Mutating a helical minibinder against the ribonuclease VapC

The target was the ribonuclease VapC from Actinomycetota, or possibly one domain of it: MEPVTTRLDEFRGRRVYLDANVLIYFLDGTPKRALEAAAVLQAAADGVFGAVTGNAAVAEVMVGPYRSGDPLVIRAVREFFRQSRLLEVLSHSSAMFDDAAMLRATQEMPFIDALHIATAASAGCDAIITNDKRMRPALGVEVVPLRSISA

The starting design was an 82-residue minibinder: GLEELREKMEEIGEGFKERAKKFLASGSDDEDEFGDLINSIVYDYIKALKVLFEYLEEDEELVDELVKYLKDVMYDAFKELA

Structure prediction before any mutation:
């Protein structure tokens, strides 16, 4: 089956949730993955779409810096997210956790993926960009593979 | 050409280091100024990667090298800041 290609302009005017692996690839992925992630982030910076993520995704990103054990890297990455103008970073409400539990129970996706979907839906996002194959469309949120994005 | 691309990316990377050194020398402990610096470096990194993406089909090996270089220099700059 030939791969599906998604152009960044298809997101124009939308709110799009970025999963942790997009952000991890940008900071610490292979060159190809980093280039793909950077293209997405640049489109958001150019105002093509509104980029959103959640504190759960930020936490997933912070695992690498904490593993490095370097307090300097930890501080820098943390401040990037705190002051980022590229990304709206959302807290998670009790309702988002409850929706995530329901999705986990009914759709066989990992709990963290369900939380990302629930958070995206609550924020008015109609798409999530990720390379996690276990994430399933739900709550009106479509799942767009990062690897399908073309520059 | 490609030699100009390499020179430009190296100049950008050196810019990360210089901005970090200048900030440290300033003695600032303002978290908002620190965050502004981090964002400026990350934004320039994003712009650089976008440029490199345009050359991926022309010389994948050079692009891979320069992406790894820019990432390494960006993290080195972060280490200087704290």
């Amino acid at each position: 089956m030939e791969p599906v290609t998604t152009r960044l302009d298809e997101f124009r005017g939308r709110r799009v949730y970025l999963d942790a692996n997009v952000l991890i690839y940008f900071l610490d992925g292979t060159p190809k993955r980093a280039l793909e992630a950077a293209a997405v982030l640049q489109a958001a910076a150019d105002g093509v779409f509104g980029a959103v993520t959640g504190n759960a995704a930020v936490a997933e990103v912070m695992v690498g810096p904490y593993r490095s054990g370097d307090p300097l890297v930890i501080r820098a990455v943390r401040e990037f997210f705190r002051q980022s103008r590229l990304l709206e970073v959302l807290s998670h409400s009790s309702a988002m956790f409850d929706d995530a539990a329901m999705l986990r129970a009914t759709q066989e996706m990992p709990f963290i993926d369900a939380l990302h979907i629930a958070t995206a839906a609550s924020a008015g996002c109609d798409a999530i960009i990720t390379n996690d194959k276990r994430m399933r469309p739900a709550l009106g949120v479509e799942v767009v593979p990062l690897r399908s994005i073309s520059a | 050409g490609l030699e100009e691309l390499r020179e430009k990316m190296e100049e950008i990377g050196e810019g990360f280091k210089e901005r970090a050194k200048k900030f440290l020398a300033s003695g600032s402990d303002d978290e908002d100024e620190f965050g502004d610096l981090i964002n400026s470096i990350v934004y320039d990194y994003i712009k650089a990667l976008k440029v490199l993406f345009e050359y991926l089909e022309e010389d994948e090996e050079l692009v891979d090298e320069l992406v790894k270089y820019l990432k390494d220099v960006m993290y080195d700059a972060f280490k200087e800041l704290a």

The site had a largely nonpolar middle, including target Phe26, Leu35, Ala38, Leu41, Phe80 and Leu86, bordered by charged residues such as Asp28, Arg75 and Glu79. The binder lay against it with its second and third helices. Every structure and binding effect described here was predicted by computation, not measured. Each variant was built on, and compared with, the best design so far, called the baseline.

The first variant changed asparagine 39 to aspartate and tyrosine 43 to phenylalanine, both in the second helix, and it underperformed badly in silico. Binder Asn39 had grazed target Glu79, Phe80, Gln83 and Ser84, while binder Tyr43 rested on target Leu86. The variant could not be placed reliably on the target. A new negative charge near Glu79 may have hurt, but its effect could not be separated from the loss of the tyrosine hydroxyl.

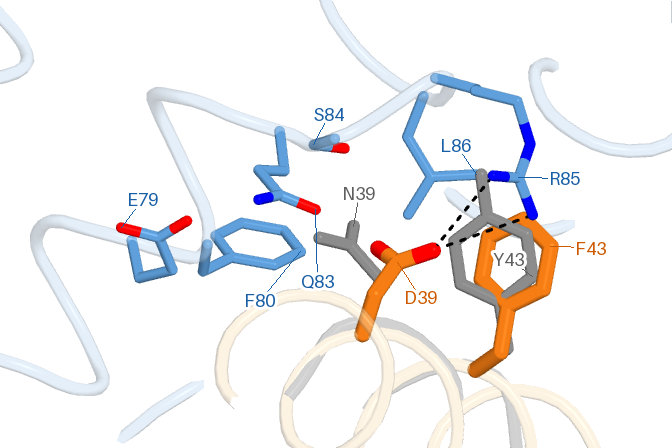
Asparagine 39 to aspartate and tyrosine 43 to phenylalanine, with old side chains gray, new ones orange, and target residues including Glu79, Phe80 and Leu86 blue. Here and below, any dashes link polar atoms that lie close in one sampled model; some don't hold up in repeat predictions, and the text doesn't count them.

Mutating asparagine 39 to alanine alone was predicted to destabilize the complex severely. Again no dependable binding mode emerged. Alanine adds no charge, so repulsion could not explain both results. More likely the amide itself mattered, despite its light contacts, since neither an alanine nor an aspartate side chain can donate hydrogen bonds as asparagine does.

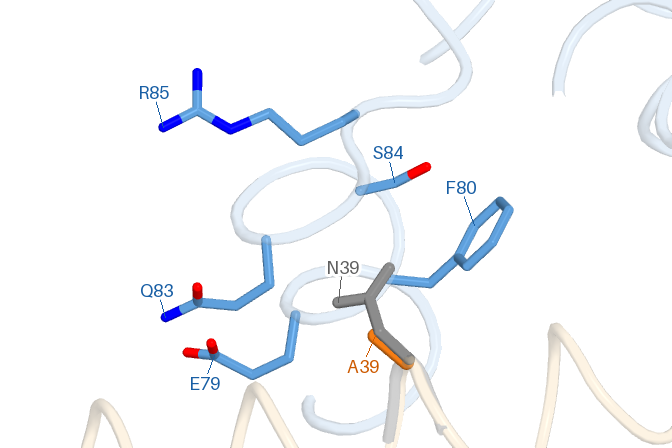
Asparagine 39 to alanine, beside target Glu79, Phe80, Gln83, Ser84 and Arg85.

In the third helix, lysine 79 to leucine was computed to be unfavorable. The lysine had lain against target Asp70 and Val73, whereas leucine only brushed Asp70 and Leu72. Binder Lys71 also lost its salt bridge to target Asp28, and binder Tyr75 left target Val73, although binder Tyr43 gained a hydrogen bond to the backbone of target Leu86. A long chain with a positive tip probably suited this mixed acidic and nonpolar edge better.

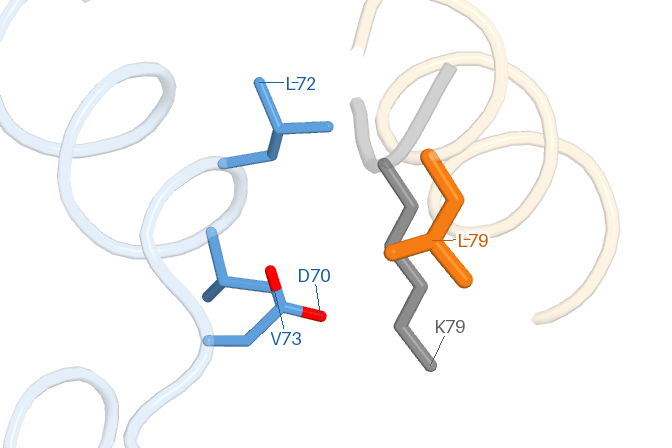
Lysine 79 to leucine, with target Asp70, Leu72 and Val73.

Pairing phenylalanine 34 to asparagine with tyrosine 45 to tryptophan underperformed by a wide margin in silico. Binder Phe34 had leaned on target Arg75 and Glu79, and binder Tyr45 had both contacted target Phe26 and hydrogen-bonded to its backbone. The variant's position was uncertain, leaving lost packing at 34 and an oversized ring at 45 as untested explanations.

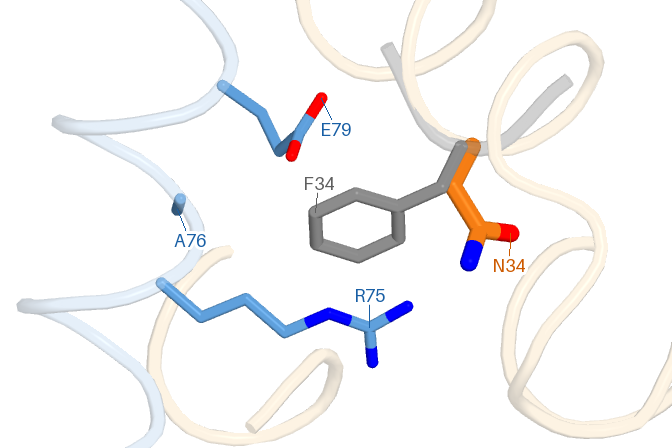
Phenylalanine 34 to asparagine, with the variant overlaid on the earlier pose beside target Arg75, Ala76 and Glu79.

Phenylalanine 34 to tryptophan together with phenylalanine 53 to valine was predicted to destabilize the complex. Binder Phe53, toward the far end of the second helix, had covered target Leu35, Ala39 and Ala151. No trustworthy arrangement showed what replaced those contacts. Valine is short and its branching disfavors helices, though the bulkier ring at 34 could equally have been responsible.

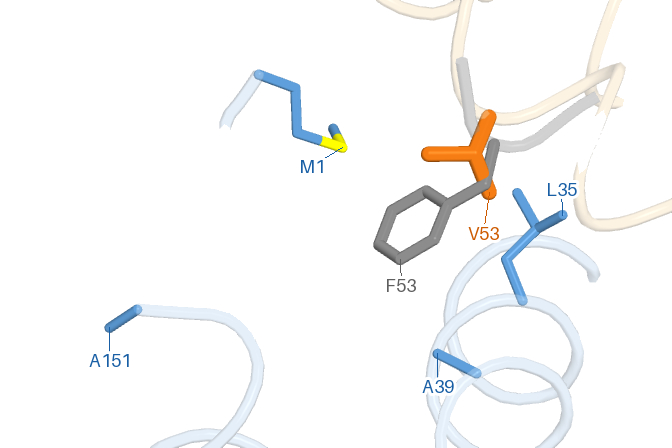
Phenylalanine 53 to valine, near target Leu35, Ala39 and Ala151.

Another variant combined phenylalanine 34 to lysine with valine 67 to alanine, and the computed effect was unfavorable. Binder Val67 had reached from the third helix to target Pro31 and Leu35. Trimming it may have loosened that nonpolar contact, but the modelled complex was too uncertain to assign blame.

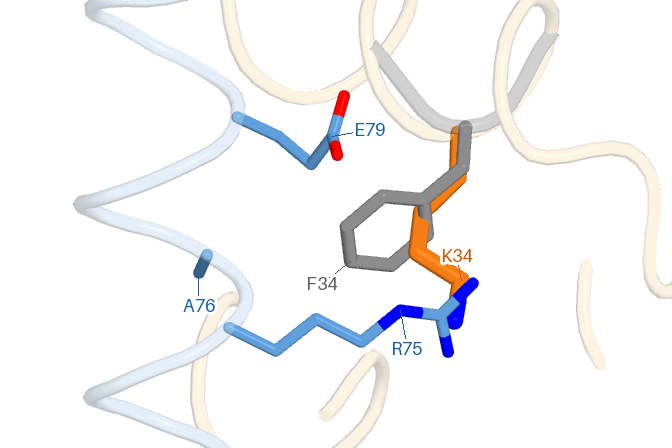
Phenylalanine 34 to lysine, with the variant superimposed on the earlier pose near target Arg75, Ala76 and Glu79.

The single mutation of glutamate 31 to leucine also underperformed in silico. At the start of the second helix, binder Glu31 had formed a salt bridge with target Arg75 while sitting near the like charge of target Glu79. The leucine variant found no convincing placement. In this background, losing the bridge may have cost more than removing the repulsion repaid.

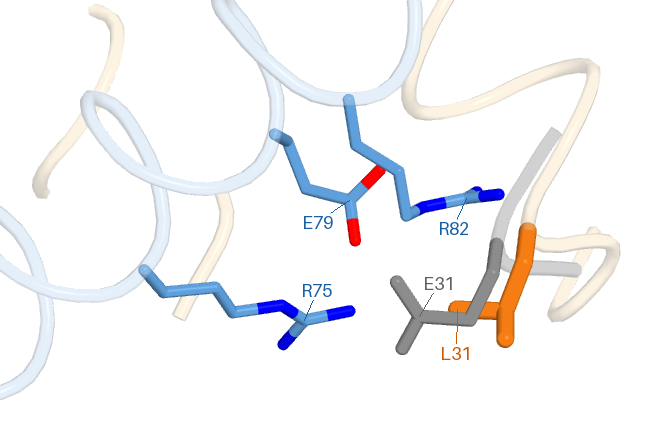
Glutamate 31 to leucine, with target Arg75, Glu79 and Arg82.

Changing phenylalanine 53 to lysine and leucine 56 to glutamate was predicted to stabilize the complex greatly, and both mutations entered the baseline. Binder Lys53 still lay on target Leu35 and Ala39, giving up Ala151. Binder Leu56 had pressed on target Leu35, whereas the glutamate only skimmed it and target Lys32. The reduced contacts did not explain so large a gain. Perhaps this rim suited residues that could turn a charged end toward water, but neither mutation was tested alone.

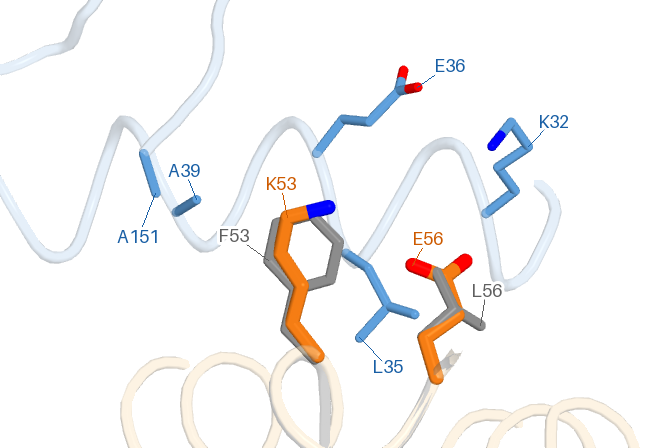
Phenylalanine 53 to lysine and leucine 56 to glutamate, facing target Lys32, Leu35, Glu36, Ala39 and Ala151.

A variant carrying phenylalanine 34 to arginine and isoleucine 46 to methionine outperformed that baseline in silico and replaced it. Binder Met46 kept the isoleucine's contacts with target Phe26, Leu41 and Gln42 and also reached Leu86, while binder Arg34 made only glancing contact with target Glu79. Binder Lys79 picked up target Leu72. In exchange, binder Glu31 lost its bridge to target Arg75, and binder Tyr45 its hydrogen bond to target Phe26. Methionine's flexible reach plausibly filled the nonpolar patch better, though the credit belonged to the pair.

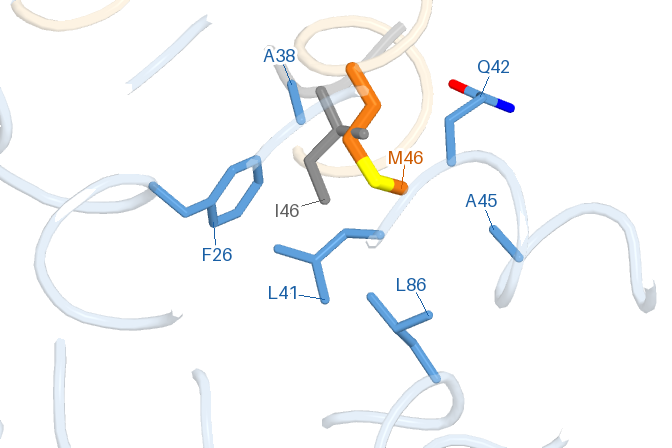
Isoleucine 46 to methionine, among target Phe26, Leu41, Gln42 and Leu86.

Leucine 49 to tryptophan was computed to be strongly unfavorable. Both side chains sat on target Ala34, Leu35 and Ala38, so the contact partners offered no explanation. Leucine may already have filled the shallow space over those alanines, leaving little room for a rigid indole.

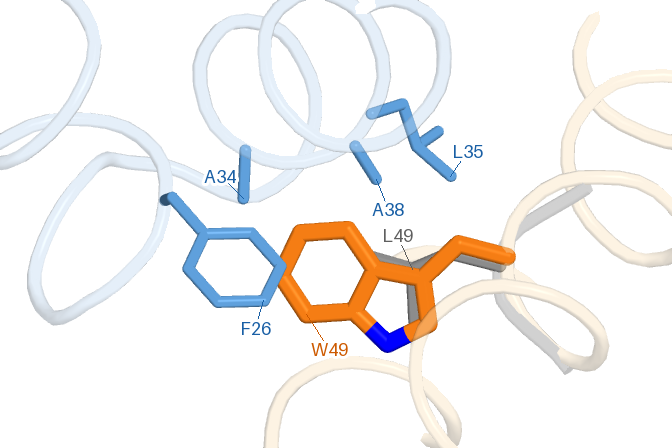
Leucine 49 to tryptophan, against target Phe26, Ala34, Leu35 and Ala38.

With methionine 46 to lysine, the design underperformed sharply in silico. The methionine had nestled among target Phe26, Leu41, Gln42 and Leu86, and the variant had no well-defined binding mode. The two side chains have similar reach, so the likely cost was burying a charge where nonpolar isoleucine and methionine had both fitted.

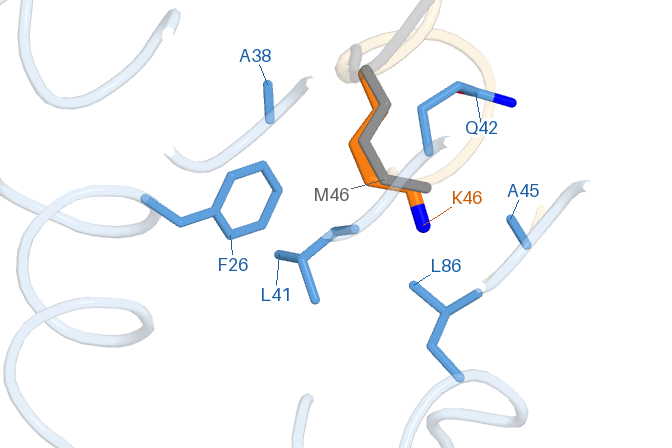
Methionine 46 to lysine, surrounded by target Phe26, Leu41, Gln42 and Leu86.

Glutamate 31 to proline was predicted to stabilize the complex and was carried forward. By then binder Glu31 had been bridging to target Arg82 and hydrogen-bonding to Gln83, still close to target Glu79. Proline instead bonded through its backbone to Arg82. Binder Arg34 gained a salt bridge with target Glu79, binder Asp36 a hydrogen bond to target Gln83, and binder Tyr43 contact with target Leu86. Removing the acid may have let this end settle, and proline is often tolerated where a helix begins. The earlier leucine had also removed the acid, but before Arg34 was available to pair with Glu79.

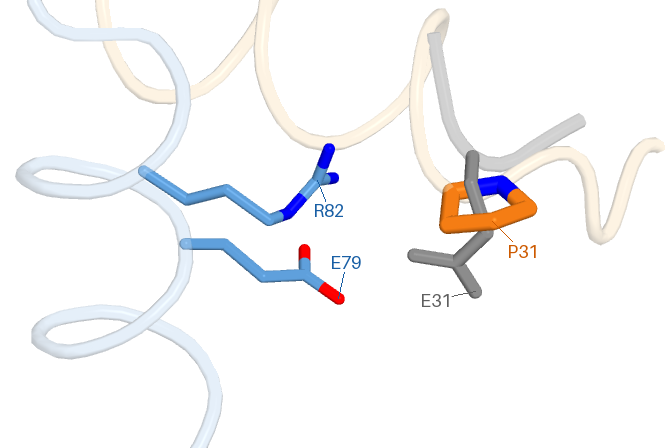
Glutamate 31 to proline, with the old binder overlaid on the new pose beside target Glu79 and Arg82.

Shortening leucine 52 to valine was unfavorable in the computation. The leucine had only just reached target Leu35, and valine made no consistent target contact. Far along the helix, binder Pro31 lost its bond to target Arg82, and binder Asp32 its links to Arg82 and Gln83. New contacts with target Leu27, Gln42 and Arg75 did not compensate. Such distant changes suggested that Leu52 supported the binder's own shape.

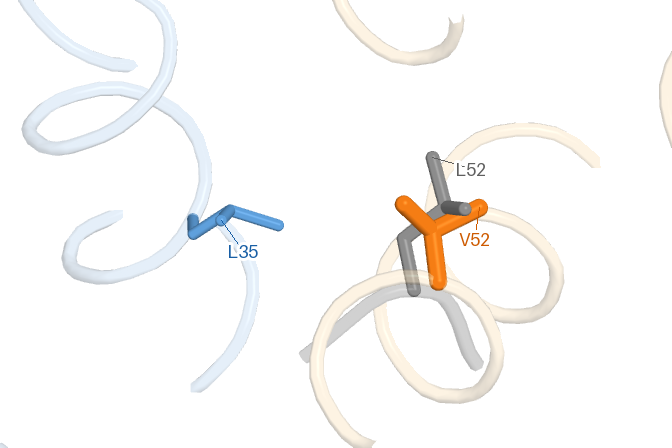
Leucine 52 to valine, next to target Leu35.

Swapping arginine 34 to lysine and lysine 71 to arginine underperformed in silico. Binder Lys34 kept the bridge to target Glu79 but lost the arginine's packing and approached the positive target Arg82. Binder Arg71 traded the salt bridge with target Asp28 for packing against Leu27 and Asp28 and a hydrogen bond to the Gly29 backbone. Binder Pro31 and Asp32 again lost their bonds to the target, although binder Ile38 and Tyr43 gained contacts. Preserving charge was apparently not enough to preserve geometry.

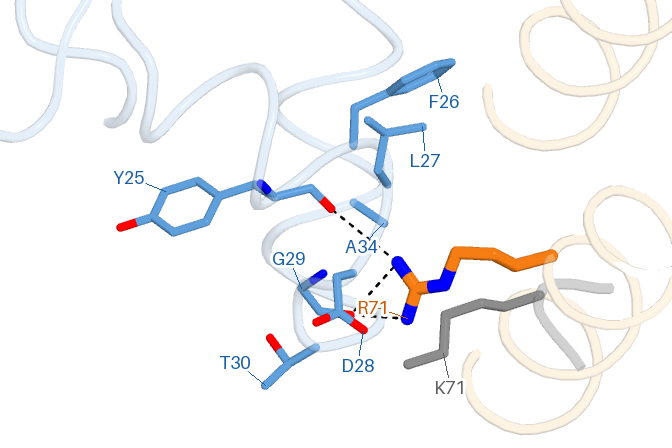
Lysine 71 to arginine, along target Leu27, Asp28, Gly29 and their neighbors.

Proline 31 to isoleucine was computed to be about neutral, so proline stayed. Isoleucine retained the backbone hydrogen bond to target Arg82 and added packing against Glu79 and Arg82. The earlier gain therefore probably owed more to removing glutamate in this background than to the proline ring.

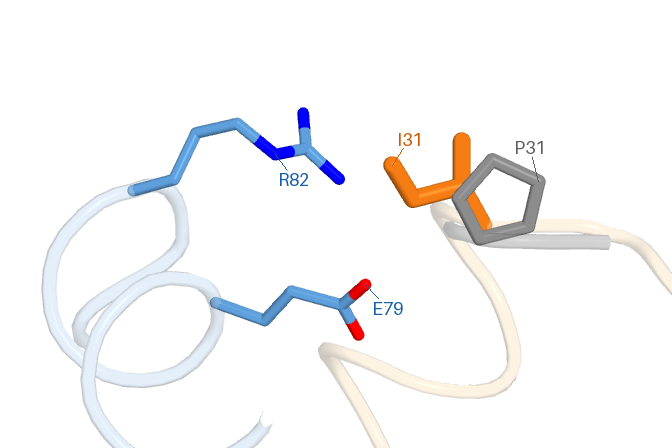
Proline 31 to isoleucine, with target Glu79 and Arg82.

Leucine 49 to tryptophan combined with lysine 53 to valine was predicted to destabilize the complex heavily. Both original residues had touched target Leu35, and the variant could not be positioned with confidence. Tryptophan alone had already been very costly, so the result said little about the valine.

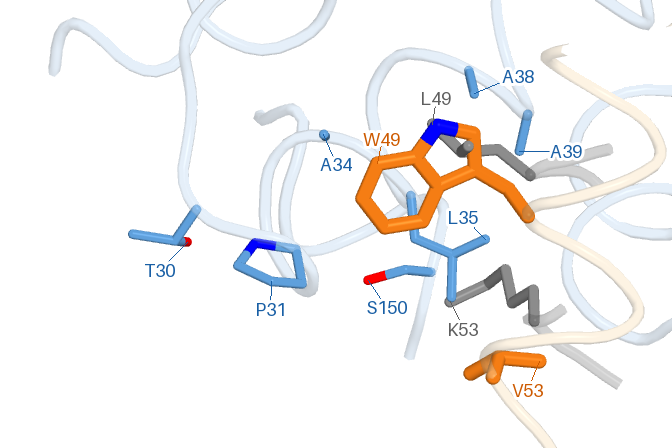
Leucine 49 to tryptophan and lysine 53 to valine, over target Ala34, Leu35, Ala38 and Ala39.

The best design carried glutamate 31 to proline, phenylalanine 34 to arginine, isoleucine 46 to methionine, phenylalanine 53 to lysine and leucine 56 to glutamate. It far outperformed the start in silico, with a confidently modelled interface.

Its sequence was: GLEELREKMEEIGEGFKERAKKFLASGSDDPDERGDLINSIVYDYMKALKVLKEYEEEDEELVDELVKYLKDVMYDAFKELA

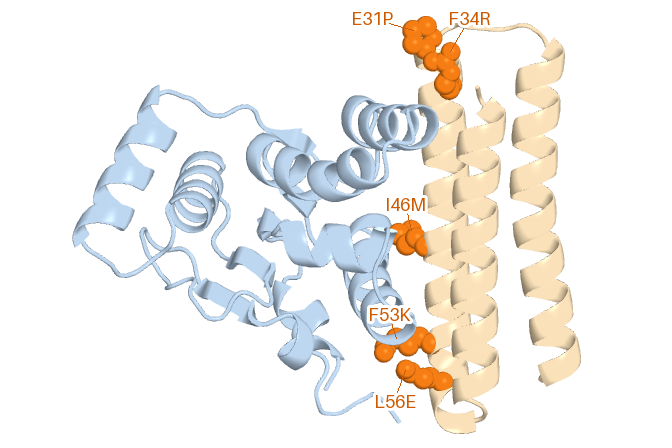
The final complex, with the target pale blue, the binder pale orange and the mutated side chains as orange spheres.

Against this target, the predictions favored a nonpolar stripe of well-fitted side chains along the binder's second helix. Binder Ile38, Val42, Tyr43 and Tyr45 covered target Phe80, Phe26 and Leu86, with flexible methionine at 46 and moderately sized leucine at 49. Binder position 39 favored asparagine, which in the final model hydrogen-bonded to the backbone of target Phe80, Gln83 and Arg85.

At the edges, the favored binder had uncharged proline or isoleucine at 31, Asp32 facing target Arg82, and Arg34 facing target Glu79, with binder Lys53 and Glu56 together at the other end. Its third helix kept Val67 on target Pro31 and Leu35, Lys71 on target Asp28, and Tyr75 and Lys79 on target Val73. The predictions argued against a buried charge at binder position 46, a large ring at 49, loss of the amide at 39, valine at 52 and leucine at 79, and against assuming that a lightly contacting residue was free to change.